Side-chain changes in a minibinder against a Rhizoctonia solani protein

The target was a DRBM domain-containing protein from Rhizoctonia solani.

Target sequence: MARRYTLFVGTRDDYNDYNWLEAIETWAQRSRHKLEWMVDKSEDKYTARISIDGNLVSHVIGTGNNLRSARIKLIQELDRSEPAILTI

Starting binder sequence: SSEAEELFEAAKEKVKSLSEVVAALIEFERFFRENPGISEEERRKTFQRFWKLYKEIKERQRQQ

All structures and outcomes described here were predicted by computation, and none was measured in an experiment.

The first mutant carried Y54F, in helix 3 of the binder. Tyr54 lay against the target's Met38 and hydrogen-bonded to the backbone of its Val39. Once Y54F was made, the predicted interaction was weakened, and the starting design remained the current lead. The mutant could not be placed reliably on the target. Phenylalanine keeps the ring but lacks the hydroxyl, so the backbone hydrogen bond probably mattered.

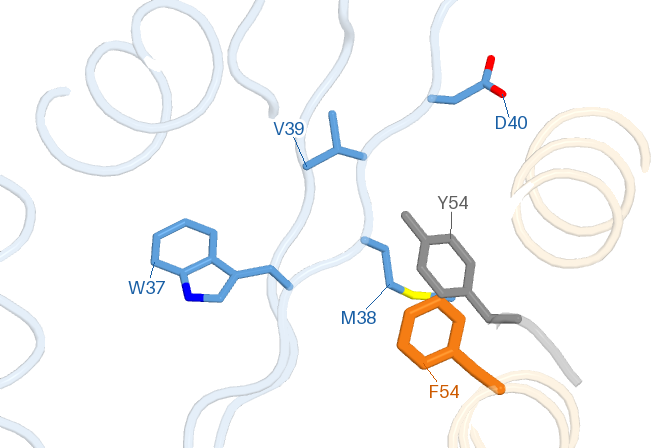
Y54F is shown with the old side chain in gray, the new one in orange, and target residues Trp37, Met38, Val39 and Asp40 in blue. These views use one predicted model apiece and draw its polar contacts as dashes; a bond that most other predictions lack is treated as absent in the text.

The change F47Y added a hydroxyl to another ring in helix 3, one that touched the target's Glu36, Met38, Ser51 and Gly54. Predicted binding strength was far higher than for the current lead, and F47Y was carried forward. The binder shifted, with Tyr47 resting on target Ser58. In helix 2, Val22 moved from target Arg49 to Met38 and Asp40, Leu25 moved from target Leu56 to Arg49, and Glu29 also left Leu56. The more polar ring may have favored a better seating of both helices.

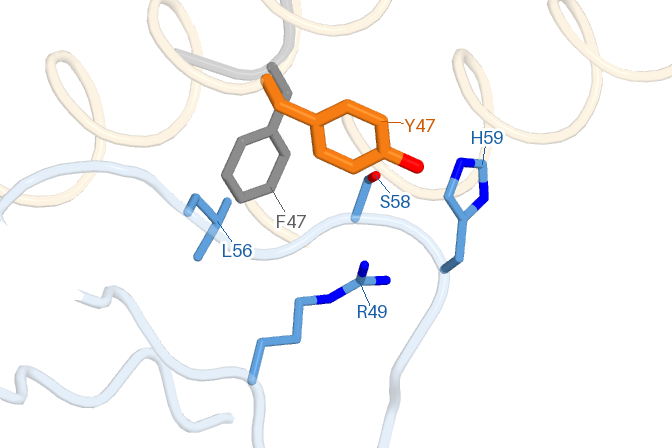
F47Y is shown near target Arg49, Leu56, Ser58 and His59, with the old binder laid onto the new pose.

Next, I26W replaced a helix 2 isoleucine that only grazed target Arg49. With this change included, the binder was expected to fall far short of the current lead. Trp26 reached target Ile61, a new contact that does not explain the loss, although so bulky a ring may have been hard to accommodate.

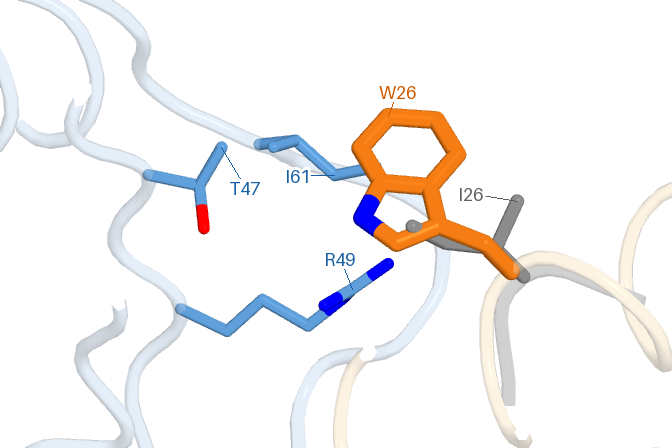
I26W is shown with target Thr47, Arg49 and Ile61.

The Q48E mutant altered a helix 3 glutamine that leaned on target Asn55 and hydrogen-bonded to the backbone of Leu56. The computed effect on binding was a large decrease, and no dependable arrangement of the complex emerged. Glutamate has nearly the same shape but is charged and cannot donate a hydrogen bond, which suggests that this site needed a neutral donor.

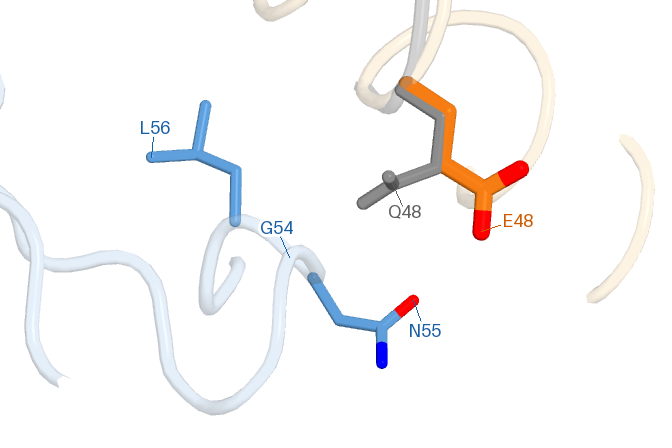
Q48E is shown near target Gly54, Asn55 and Leu56, with the mutant laid onto the earlier design's pose.

In helix 2, L25I exchanged the leucine lying against target Met38 and Arg49 for its isomer. According to the model, this probably impaired recognition severely, and the binder's position became uncertain. Isoleucine is similarly hydrophobic but branches closer to the backbone, so shape appeared to count here.

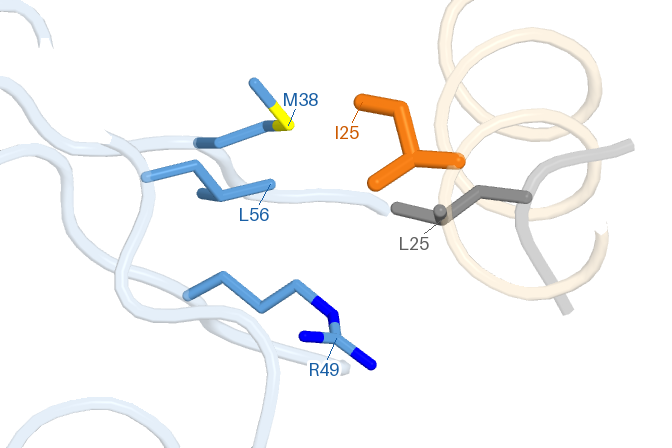
L25I is shown with target Met38, Arg49 and Leu56.

Another mutant combined L25F and I26L, at the leucine touching target Met38 and Arg49 and the isoleucine just within reach of Arg49. In the prediction, it looked like a long step backward. Its contacts could not be assigned with confidence. A rigid ring at position 25 may have fitted poorly, but its effect could not be separated from that of I26L.

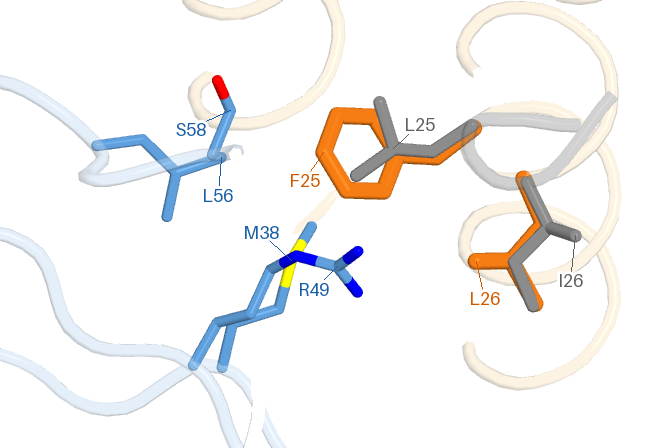
L25F and I26L are shown with target Met38, Arg49, Leu56 and Ser58.

The changes E40D and Y54N were made together in helix 3. Binder Glu40 brushed target His59, while Tyr54 engaged target Met38 and the Val39 backbone. Once both were made, the modelled interaction was badly undermined, leaving no well-defined complex. Asparagine can form hydrogen bonds but lacks tyrosine's reach and broad packing surface. That was a plausible cause, though E40D may have contributed.

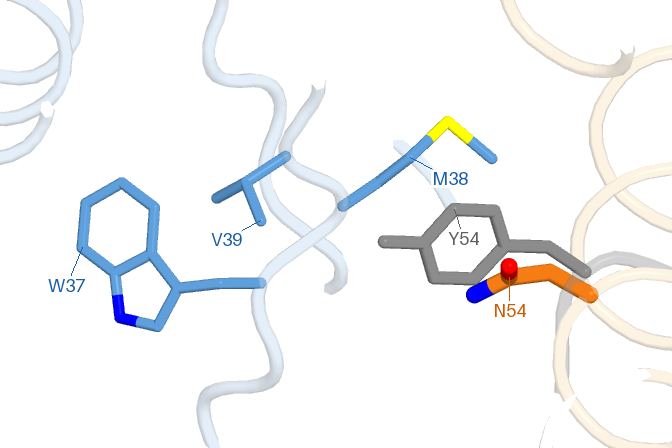
Y54N is shown near target Trp37, Met38 and Val39, with the mutant laid onto the earlier design's pose.

On its own, Y54V put a small, branched side chain in place of the tyrosine that met target Met38 and Val39. Computed binding strength was far lower than for the current lead, and the binder found no convincing placement. Valine supplies neither ring nor hydroxyl, so hydrophobic character alone was apparently insufficient.

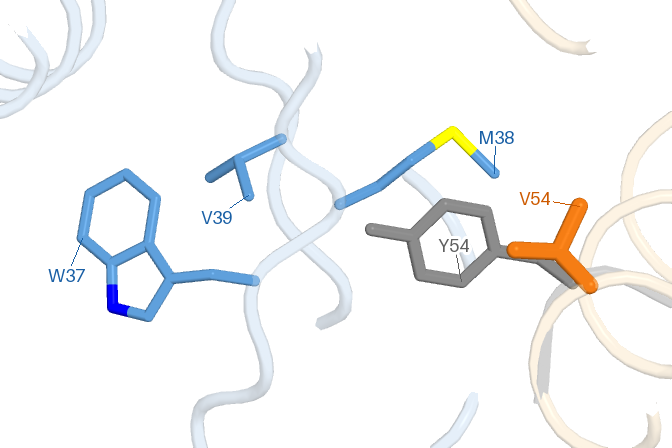
Y54V is shown near target Trp37, Met38 and Val39, with the mutant laid onto the earlier design's pose.

One position along helix 3, K55R replaced a lysine in slight contact with target Glu36. With arginine there, the binder was predicted to underperform the current lead by a wide margin. No reliable binding geometry was obtained. The charge was conserved and the original contact was marginal, so the contacts leave this result unexplained.

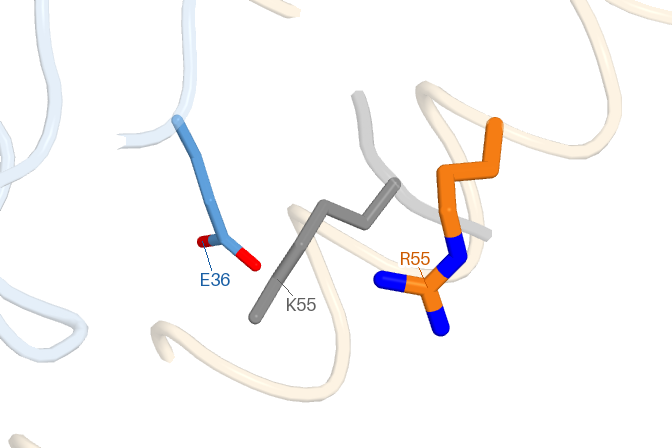
K55R is shown with target Glu36.

The next mutant paired L25P with Q48K. Binder Leu25 had rested on target Met38 and Arg49, and Gln48 had engaged target Asn55 and the Leu56 backbone. The predicted change in binding was a steep decrease, with the complex left unresolved. Proline tends to disrupt helices, and lysine replaces a neutral amide with a longer, charged group. Either could have been responsible.

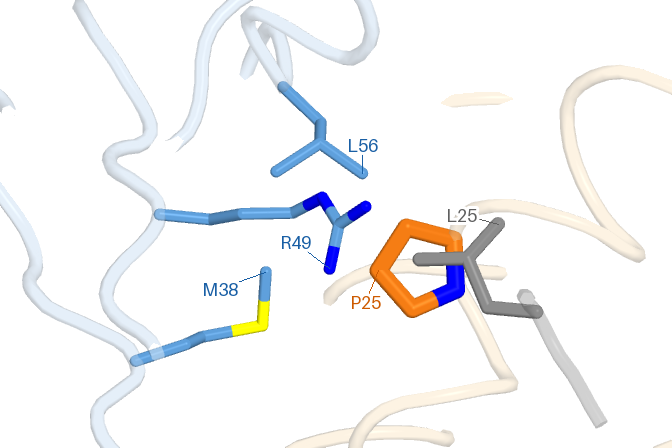
L25P is shown with target Met38, Arg49 and Leu56.

The changes E29S and K58Q each removed a charge. Glu29, in helix 2, formed a salt bridge with target Arg49, while Lys58, in helix 3, skimmed target Trp37. By the model's account, the pair probably did great harm to recognition, and no trustworthy pose remained. Serine cannot form the salt bridge, which offers the likelier explanation, but neither change was tested alone.

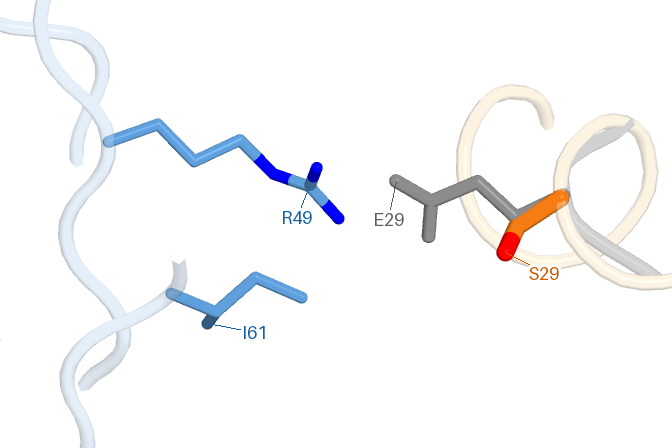
E29S is shown near target Arg49 and Ile61, with the mutant laid onto the earlier design's pose.

The Q48N mutant shortened the binder glutamine that touched target Asn55 and bonded to the Leu56 backbone. It looked like an improvement in predicted binding and became the current lead, now carrying F47Y and Q48N. Asn48 kept the backbone hydrogen bond and formed another with target Asn55. Unlike glutamate, asparagine retains a neutral amide, and its shorter reach probably positioned that group better against this target loop.

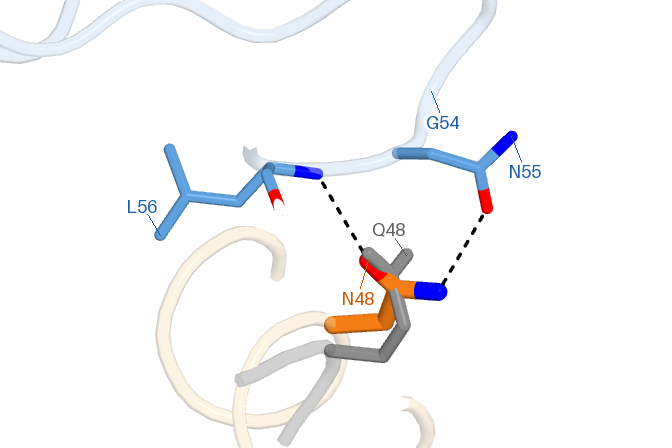
Q48N is shown with target Gly54, Asn55 and Leu56.

In helix 3, W51F reduced the size of an aromatic side chain. Trp51 covered target Glu36, Trp37, Met38, Ser51 and Leu56, and also hydrogen-bonded to that serine. Once W51F was made, the predicted interaction was greatly weakened. Phe51 kept most of the packing but lost the Trp37 contact and the hydrogen bond. The breadth of the indole ring, and perhaps its NH group, seemed important against these target strands.

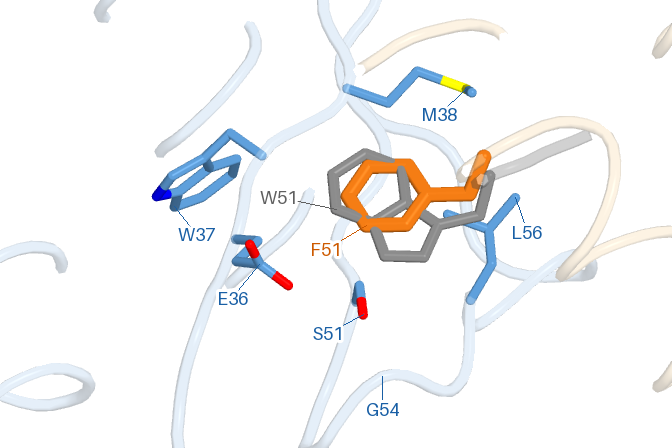
W51F is shown with target Glu36, Trp37, Met38, Ser51, Gly54 and Leu56.

A further mutant joined V22N to Y54V. Val22, in helix 2, sat against target Met38 and Asp40, and Tyr54 still met target Met38 and Val39. Modelled binding strength was much lower than for the current lead. The binder adopted a different pose, in which Asn22 touched target Asp40, Lys41, Ser42 and Thr47, hydrogen-bonding to the last two, while Val54 made no lasting contact. The new bonds apparently did not compensate for what was lost. Since Y54V had already fared badly alone, the role of V22N remained unclear.

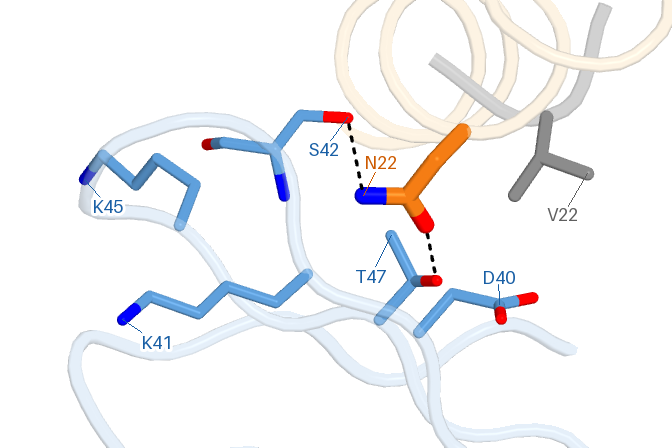
V22N is shown near target Asp40, Lys41, Ser42, Lys45 and Thr47, with the old binder laid onto the new pose.

The changes S1M and R44Q affected the binder's N-terminus and helix 3, where neither Ser1 nor Arg44 touched the target consistently. With both included, the binder was expected to outbind the current lead, and both were carried forward. Met1 likewise had no stable contact, but Gln44 hydrogen-bonded to the backbone of target Leu56. Another amide on this loop could account for the gain, although no mutant isolated it from S1M.

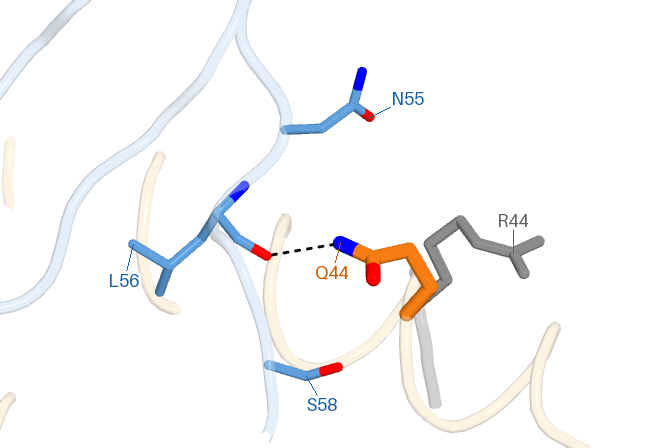
R44Q is shown with target Asn55, Leu56 and Ser58.

Also in helix 3, Q44H was combined with Y47N. Gln44 bonded to the backbone of target Leu56, and Tyr47 by now lay against target Leu56 and Ser58. The computed effect on binding was a large decrease, and the binder's placement was too uncertain to interpret. Histidine may not have reproduced the amide's bond, or asparagine may have been too small to replace the ring.

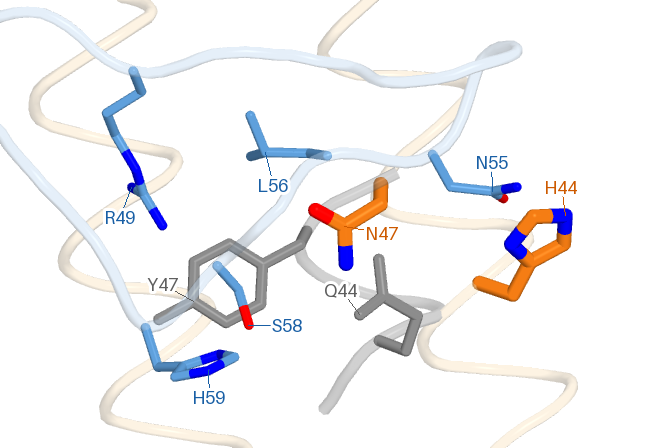
Q44H and Y47N are shown with target Arg49, Asn55, Leu56, Ser58 and His59.

The best design overall carried S1M, R44Q, F47Y and Q48N. It was predicted to bind far better than the starting design, and its interface was modelled with confidence.

Final binder sequence: MSEAEELFEAAKEKVKSLSEVVAALIEFERFFRENPGISEEERQKTYNRFWKLYKEIKERQRQQ

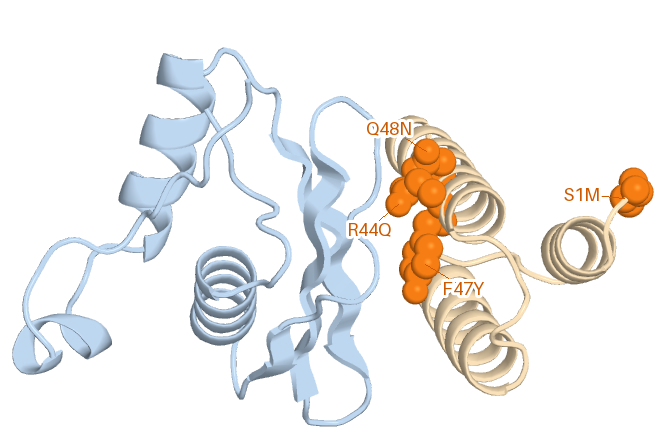
The whole final complex is shown with the target in pale blue, the binder in pale orange, and the side chains that differ from the start as orange spheres.

Against this target, the predictions favored an interface carried by binder helices 2 and 3. On helix 3 they favored large aromatic side chains with polar groups: Tyr47 against target Leu56 and Ser58, Trp51 across target Glu36, Trp37, Met38, Ser51 and Leu56, and Tyr54 on target Met38 with a hydrogen bond to the Val39 backbone. Neutral amides suited the target loop at Asn55 and Leu56, with direct support for binder Asn48 and less certain support for Gln44.

On helix 2, the favored design placed compact hydrophobic side chains, Val22 and Leu25, against target Met38. Polar contacts flanked them, with Ser19 hydrogen-bonding to target Asp40 and Glu29 forming a salt bridge with target Arg49. The predictions argued against smaller side chains at binder positions 51 and 54, a charge at 48, tryptophan at 26 and, from paired changes only, loss of the acid at 29 or the ring at 47. They also disfavored the conservative changes L25I and K55R, so chemical similarity alone was a poor guide to what this interface would accept.